The target is 4-carboxymuconolactone decarboxylase from Pseudomonadota.

Target sequence: MKIIETLDEKTIKLMKSFNNDILRRLEEDLYPIAPALVSRLVKNIYQDAYQREVLTIRERHIATISALVAMGGAERQLSFQSLAAYKLGFTRQDMEEILIQNSIFSGFTRAMNAAVIIDETWRKFQSGRDNEA

Starting minibinder: HHFFSFLFGGGGGSREDLEQQLAFIEREIRDMKEFIEMAKRRLARAEANAAKTGTKNAKERVAYLKDMLELGKELLELFKEEAAELKAALAA

In silico complex, binder last:
């Protein structure tokens, strides 16, 4: 059974708003290895957490980026979620504000590590948009 | 000293406050050494990409990484000086 067949339309639309290929990538890369885990992660993140209303999607994603910055060592996740932030409409300046906040409460070094990754994802996002035009 | 006391929420000066400040700065030193090595690897890749593509975007990435690497090296030396000051205060 494909993971898309277990999800409602609202959840599918939300996942695609983060990354156009997210369902294909999960189905092809991770689902064959860990189908139950993938199903639980997708439902917990996209069907539950990001559909809760006390925080807007933007506010929740700021919290997500901030947690990854403070944690450190989660480069692949930070890259994915930074690209998703740009697709959701975050500006480069929005990301700088998150970095400034974290430089105070997570330390300069964790913020600097994240800044290098966030700049790289901005450059990838810009290149993808330039190719489409 | 006062900058790192702010981060720990302490008034500063007590032995416990100084020990917490030292632990924090030692973490920053360790993490900054790792940052510098990561930035060097990313700079090398960015330079290769800029040489291959020649785009403004690729050249701006190189410049950004050079600036970040230089900043990291400067901060590492400042953190080492702060660590030395804290160690001296704890030895007194």
């Amino acid at each position: 059974m494909k993971i898309i067949e277990t999800l409602d339309e609202k959840t599918i639309k939300l996942m695609k708003s983060f990354n156009n290929d997210i369902l294909r990538r999960l189905e092809e890369d991770l689902y064959p290895i860990a189908p139950a885990l993938v199903s639980r992660l997708v439902k917990n993140i996209y069907q539950d957490a990001y559909q809760r209303e006390v925080l807007t999607i933007r506010e929740r994603h700021i919290a997500t980026i901030s947690a990854l910055v403070a944690m450190g060592g989660a480069e692949r996740q930070l890259s994915f979620q930074s690209l998703a932030a740009y697709k959701l409409g975050f500006t480069r300046q929005d990301m700088e504000e998150i970095l400034i906040q974290n430089s105070i409460f997570s330390g300069f070094t964790r913020a600097m590590n994240a800044a290098v990754i966030i700049d790289e994802t901005w450059r990838k996002f810009q290149s993808g948009r330039d190719n489409e035009a | 000293h006062h900058f790192f006391s702010f981060l720990f929420g302490g008034g500063g000066g007590s032995r416990e406050d100084l020990e917490q400040q030292l632990a924090f700065i030692e973490r920053e030193i360790r993490d900054m050494k790792e940052f510098i090595e990561m930035a060097k690897r990313r700079l090398a890749r960015a330079e290769a990409n800029a040489a291959k593509t020649g785009t403004k975007n690729a050249k701006e990435r190189v410049a950004y990484l050079k600036d970040m690497l230089e900043l990291g090296k400067e901060l590492l030396e400042l953190f080492k000086e702060e660590a030395a000051e804290l160690k001296a205060a704890l030895a007194a």

All structures and binding outcomes here are computed predictions, not measurements.

## E28R and Y64I

The first variant combines E28R and Y64I, and it ranks worse than the starting design, our initial template. In the template, Glu28 on the binder's first helix hydrogen-bonds to the target's Thr109, and Tyr64 on the second helix rests against the target's Asp119. The variant has no reliable predicted pose. Reversing a charge could break the hydrogen bonds, but the smaller side chain at 64 may also contribute.

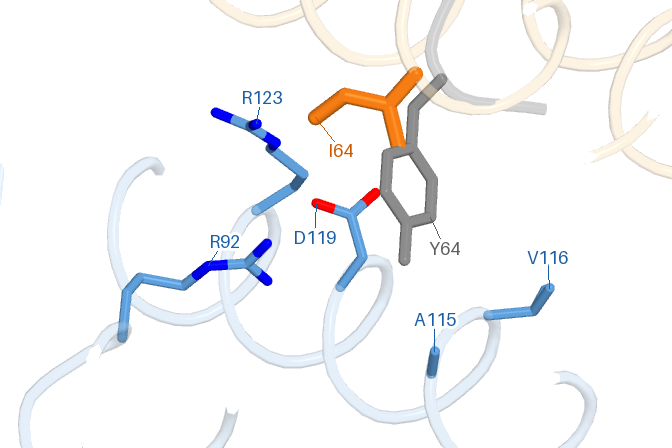
Y64I near the target's Ala115, Val116 and Asp119, with the old side chain in gray, the new one in orange and target residues in blue. In every panel, a dashed line is a polar contact in that particular model; only those that persist from model to model count as bonds in the text.

## L7W

With L7W, the design ranks about the same. Leu7, in the binder's N-terminal loop, only grazes the target's Ile104, while the larger tryptophan packs against it. The added contact brings no evident benefit.

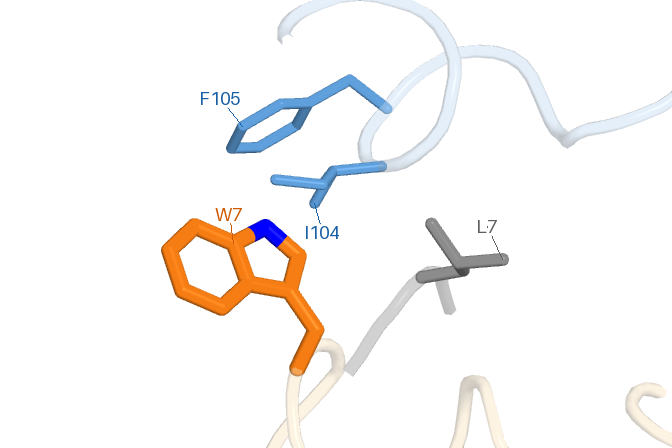
L7W beside the target's Ile104 and Phe105, with the old binder laid onto the new pose.

## L75Q

L75Q leaves the ranking essentially unchanged. Leu75 on the second helix touches the target's Met112, and glutamine meets the target's Phe108 instead. This position seems to tolerate a polar side chain.

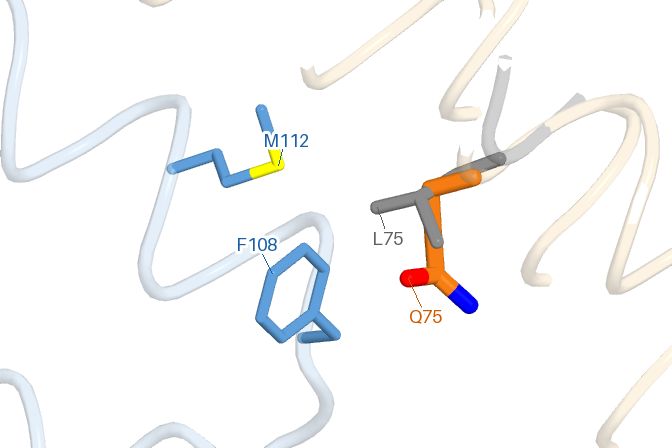
L75Q with the target's Phe108 and Met112.

## F35E and R61M

Pairing F35E with R61M gives a variant that ranks worse. Phe35 on the first helix lies across the target's Met112, Asn113 and Val116. Arg61 on the second forms a salt bridge with the target's Asp119 and a hydrogen bond to the Val116 backbone.

The variant cannot be placed with confidence. One change puts a charge on a largely nonpolar patch and the other removes a charge that had a partner, so either could be responsible.

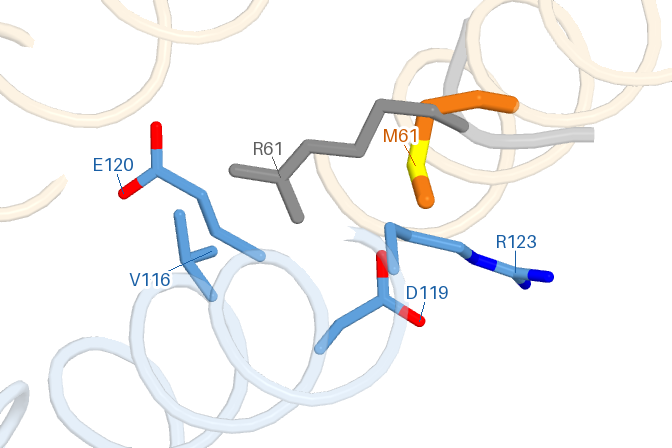
R61M among the target's Val116, Asp119, Glu120 and Arg123, with the variant laid onto the earlier design's pose.

## R27Y

The R27Y variant ranks level with the template. Arg27 on the first helix sits near the target's Arg110, a potentially repulsive pairing. Tyrosine removes that charge but finds no lasting contact, and the binder's Leu75 picks up the target's Phe108. Any repulsion here apparently costs little.

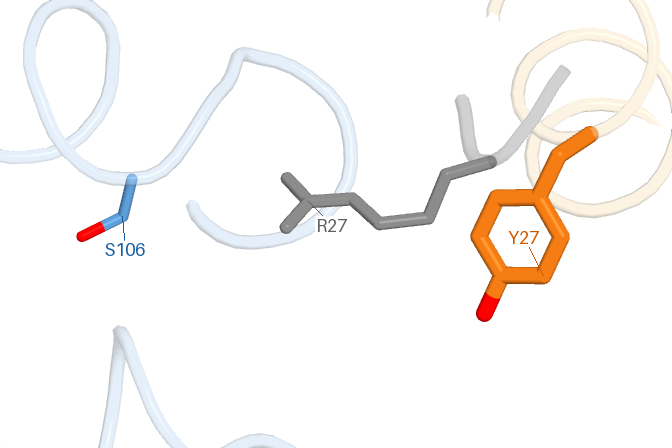
R27Y near the target's Ser106.

## F4Y

F4Y ranks far better and becomes the template. Phe4 in the N-terminal loop has no steady hold on the target, whereas Tyr4 settles against the target's Gly107 and Phe108 and hydrogen-bonds to the Phe108 backbone.

Other binder residues join in: Phe6 packs against the target's Ile104, and Glu28 reaches Gly107 and bonds to the Phe108 backbone. Tyrosine differs from phenylalanine by just a hydroxyl, which plausibly anchors the loop and helps its neighbors settle.

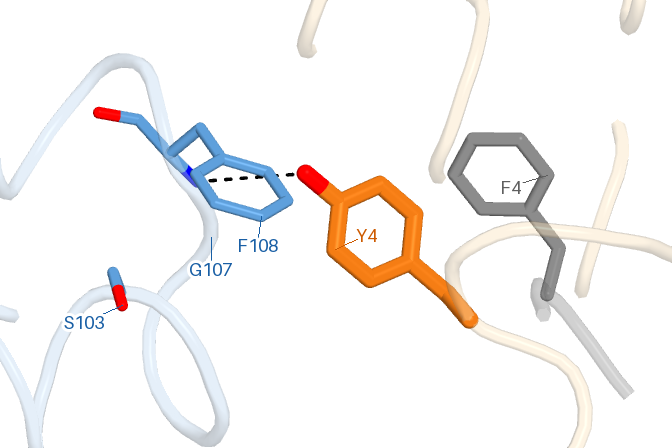
F4Y with the target's Ser103, Gly107 and Phe108.

## L7F

On the new template, L7F ranks far worse. Leu7 brushes the target's Ile104 and Phe105, and phenylalanine presses against both. However, the binder's Tyr4 loses its packing with Phe108, and Phe6 leaves Ile104. The ring seems to win its own contacts by displacing more valuable ones.

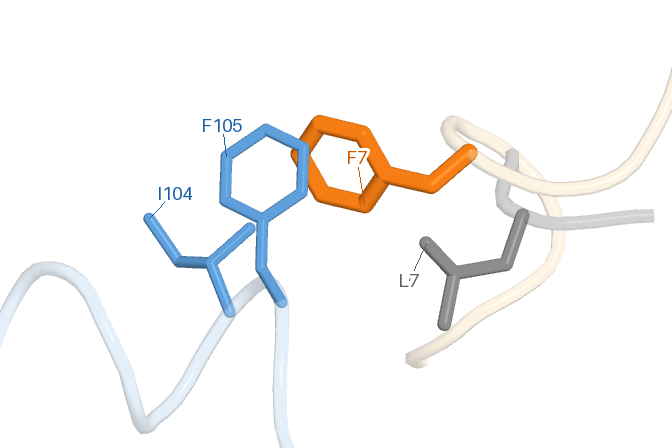
L7F against the target's Ile104 and Phe105.

## R42Y and F79S

Together, R42Y and F79S rank far worse. Arg42 on the first helix makes salt bridges with the target's Glu75 and Glu120, while Phe79 on the second leans on the target's Phe108. No dependable pose emerges for the variant. Tyrosine cannot pair charges and serine offers little nonpolar surface, but the two effects cannot be separated.

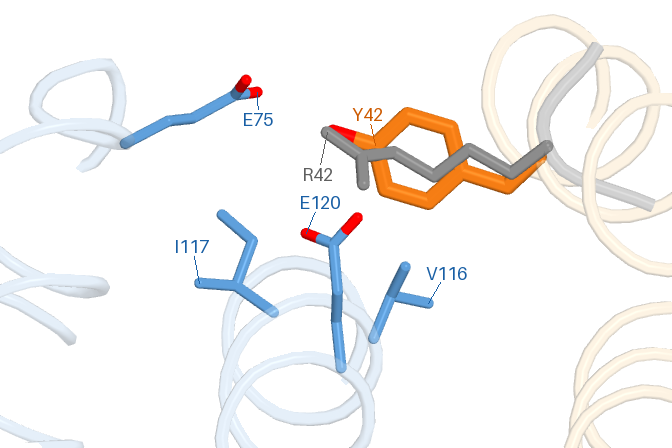
R42Y near the target's Glu75, Val116, Ile117 and Glu120.

## L65F

L65F ranks neither better nor worse. Both leucine and phenylalanine reach the target's Val116 from the second helix. Nearby, the binder's Arg42 loses its salt bridge to the target's Glu75, while Arg61 gives up its bond to the Val116 backbone and approaches the target's Arg123. The extra bulk appears tolerable despite these shifts.

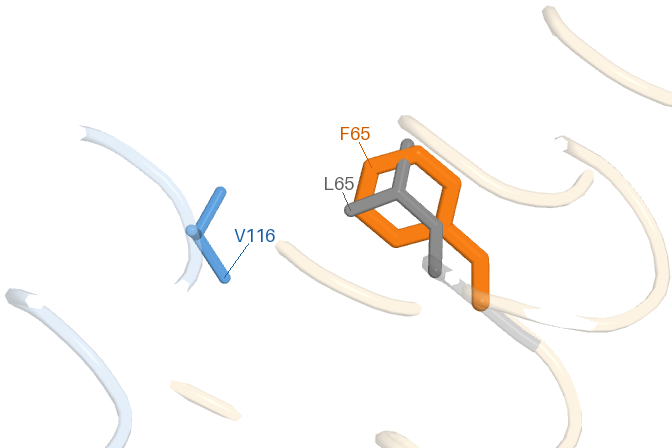
L65F next to the target's Val116.

## F24V

The variant carrying F24V ranks worse. Phe24 on the first helix covers the target's Gly107, and the shorter valine makes no consistent contact. The binder's Tyr4 also loses its packing and hydrogen bond at the target's Gly107 and Phe108. Glycine leaves the backbone open to a flat ring, and Phe24 may use that surface while supporting Tyr4.

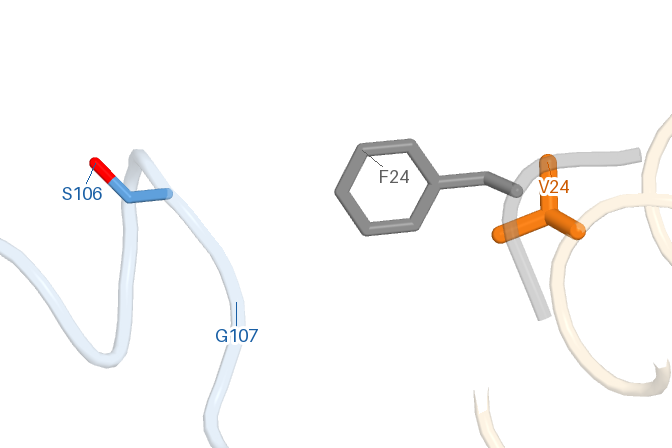
F24V near the target's Ser106 and Gly107.

## F6D and M68F

F6D combined with M68F ranks far worse. In the loop, Phe6 sits against the target's Ile104, a contact aspartate does not keep. On the second helix, Phe68 retains methionine's contact with the target's Met112 and adds Ala115. The binder's Glu28 also slips off Gly107. Replacing a ring with a charge beside isoleucine is a likely cost, though M68F is not tested alone.

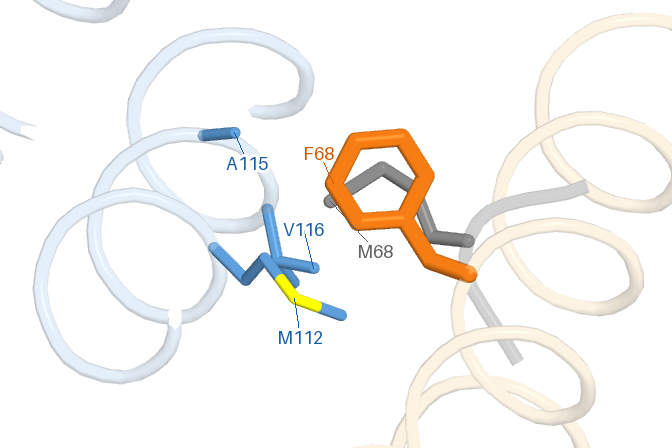
M68F with the target's Met112, Ala115 and Val116.

## M32D

With M32D, the binder ranks worse. Met32 on the first helix fits against the target's Thr109 and Met112, but aspartate hardly reaches either. A short, charged side chain is probably a poor substitute for a flexible, nonpolar one on this surface.

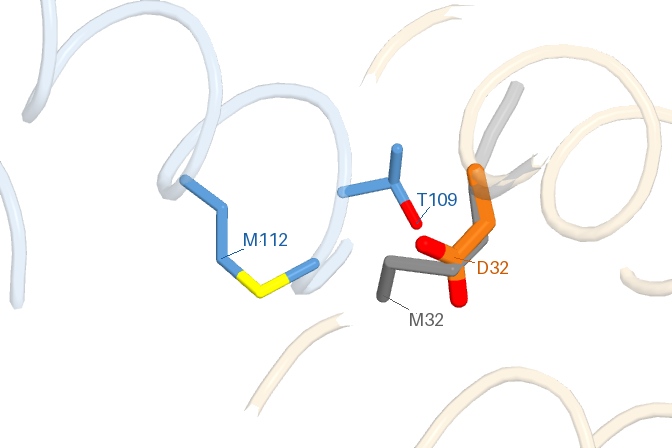
M32D facing the target's Thr109 and Met112.

## L7W and N57Q

L7W returns alongside N57Q, and the variant ranks worse. Asn57 on the second helix packs against and hydrogen-bonds to the target's Arg123, while Gln57 holds it only through the binder's backbone. Trp7 gains Ile104 on the target, but Tyr4 no longer packs on Phe108, and Phe6 loses Ile104.

These loop losses echo L7F. Tryptophan made no difference before Tyr4 arrived, so its cost may depend on the anchored loop, although N57Q could also explain the drop.

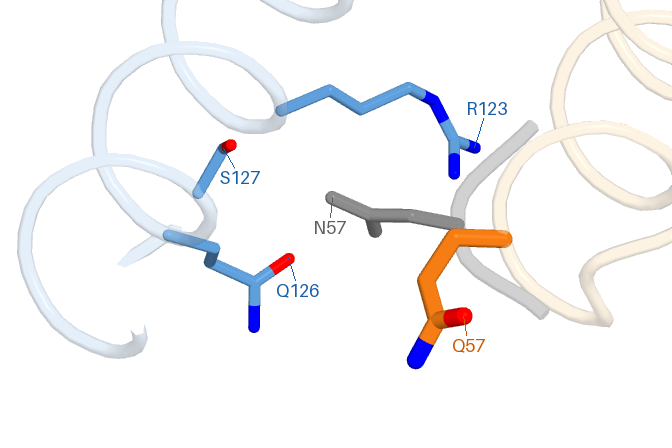
N57Q near the target's Arg123, Gln126 and Ser127.

## F6W and F79W

Enlarging two rings with F6W and F79W ranks worse. Trp6 keeps the loop's contact with the target's Ile104, and Trp79 keeps Phe108 while adding Thr109. The binder's Asn57 gains a hydrogen bond to the target's Ser127, yet Tyr4 loses its packing against Phe108. Either tryptophan might be crowding the tyrosine.

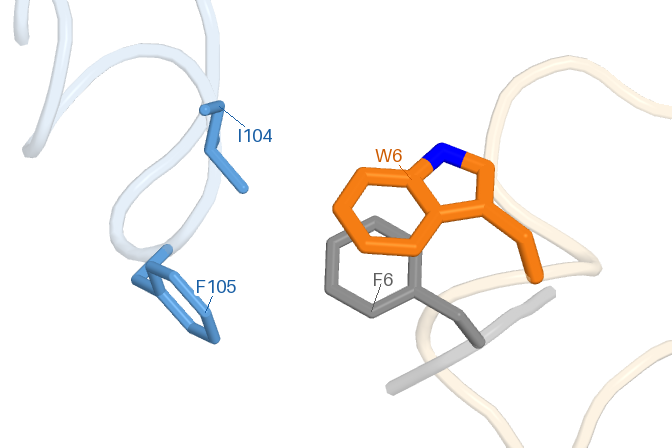
F6W beside the target's Ile104 and Phe105.

## F35L and M38L

Two leucines on the first helix, F35L and M38L, make the design rank worse. Phe35 and Met38 both touch the target's Val116, and neither replacement does. Leu35 keeps Met112 and Asn113, while Leu38 merely skims Asn113. The binder's Arg42 also loses the target's Glu120, and Met68 loses Met112. Leucine is hydrophobic too, which suggests that reach and shape matter here.

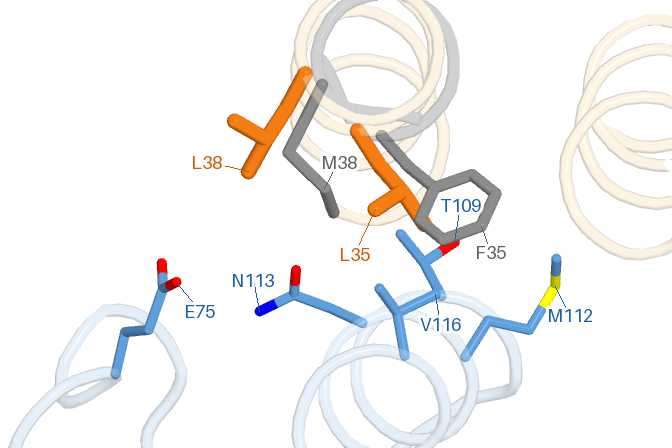
F35L and M38L with the target's Met112, Asn113 and Val116.

## D31E and Y64F

The variant with D31E and Y64F ranks better, and both changes enter the template. On the first helix, Glu31 preserves aspartate's contact with the target's Thr109 and its salt bridge with Arg110. On the second, Tyr64 touches only the target's Asp119, whereas Phe64 also lies against Ala115 and Val116. The backbone of the binder's Glu28 gains a hydrogen bond to Thr109.

Losing the hydroxyl may let the ring sit closer to the nonpolar surface, and glutamate's length may ease the fit. Neither change is tested separately.

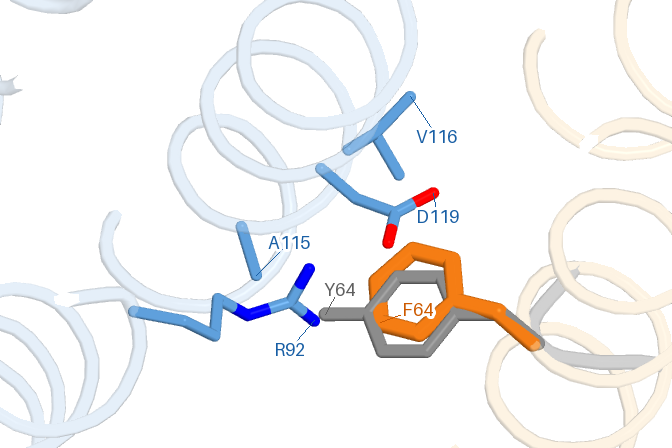
Y64F with the target's Ala115, Val116 and Asp119.

## L65K

L65K ranks worse than this template. Leu65 packs against the target's Val116, and lysine trades that for a salt bridge with Glu120. Meanwhile, the binder's Arg42 loses its bridges to the target's Glu75 and Glu120, and Met38 leaves Val116. Lysine seems to compete for a partner already taken, while giving up packing that both leucine and phenylalanine provide.

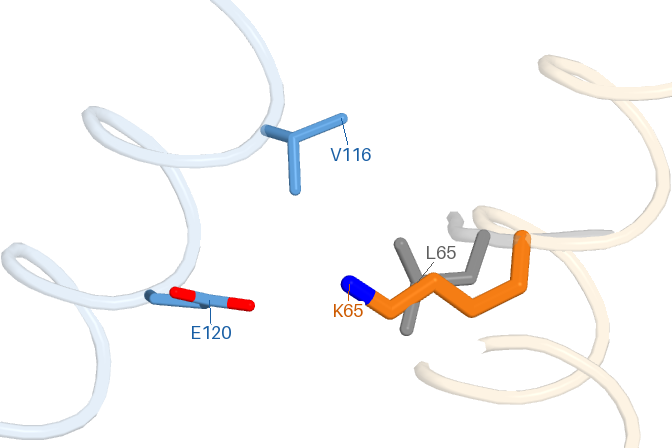
L65K near the target's Val116 and Glu120.

## F35R and R42H

Changing the first helix with F35R and R42H ranks far worse. Phe35 covers the target's Met112, Asn113 and Val116, and Arg42 pairs with Glu75 and Glu120. The variant's pose is too uncertain to read contacts from. A charge at 35 probably suits the patch poorly, and histidine is shorter than arginine and mostly neutral, so both changes are suspects.

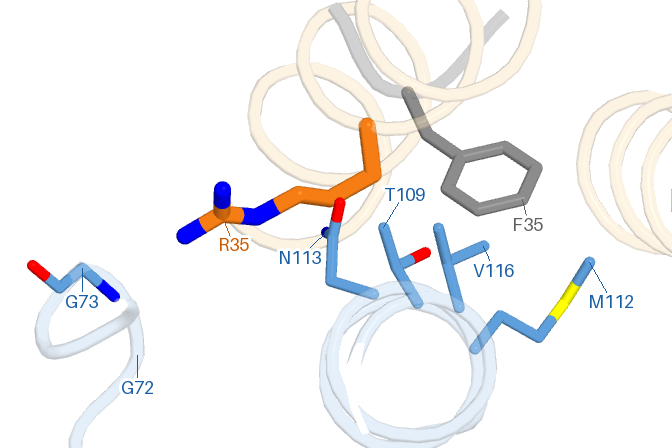
F35R near the target's Met112, Asn113 and Val116, with the variant laid onto the earlier design's pose.

## What the target wants

The best design carries F4Y, D31E and Y64F. It ranks far better than the start and has a confidently predicted interface.

Final sequence: HHFYSFLFGGGGGSREDLEQQLAFIEREIREMKEFIEMAKRRLARAEANAAKTGTKNAKERVAFLKDMLELGKELLELFKEEAAELKAALAA

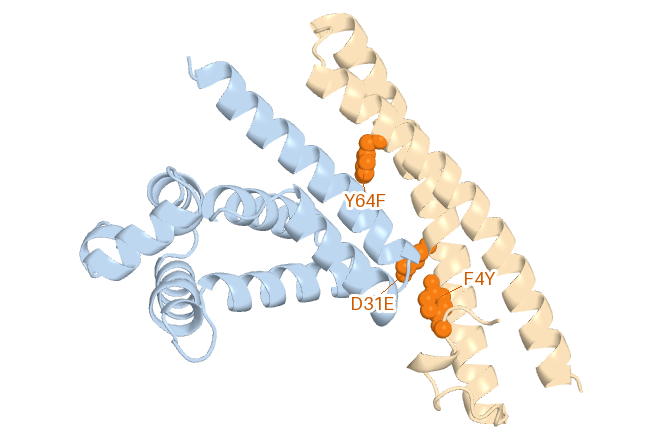
The final complex, with the target in pale blue, the binder in pale orange and the side chains that differ from the start as orange spheres.

The predictions most clearly favor tyrosine at binder position 4, where it packs against the target's Gly107 and Phe108 and bonds to the backbone. The binder's Phe6, Phe24 and Glu28 share this region. Leucine at 7 appears to leave them room, whereas variants with larger rings at 7, or at 6 and 79 together, disturb Tyr4.

Along the target's Met112, Ala115 and Val116, the predictions favor nonpolar side chains with enough reach: the binder's Met32, Phe35, Met38 and Phe64, with leucine or phenylalanine at 65. Around that patch, the best design pairs its Glu31 with the target's Arg110, Arg42 with Glu75 and Glu120, Glu60 with Arg123, and Arg61 with Asp119. Support for most of these positions comes from paired changes or contacts alone, so their individual worth is less certain. Positions 27 and 75 tolerate the changes tried.

The predictions argue against charges on the nonpolar patch, a small side chain at 24, and new contacts that displace established ones, especially those of Tyr4.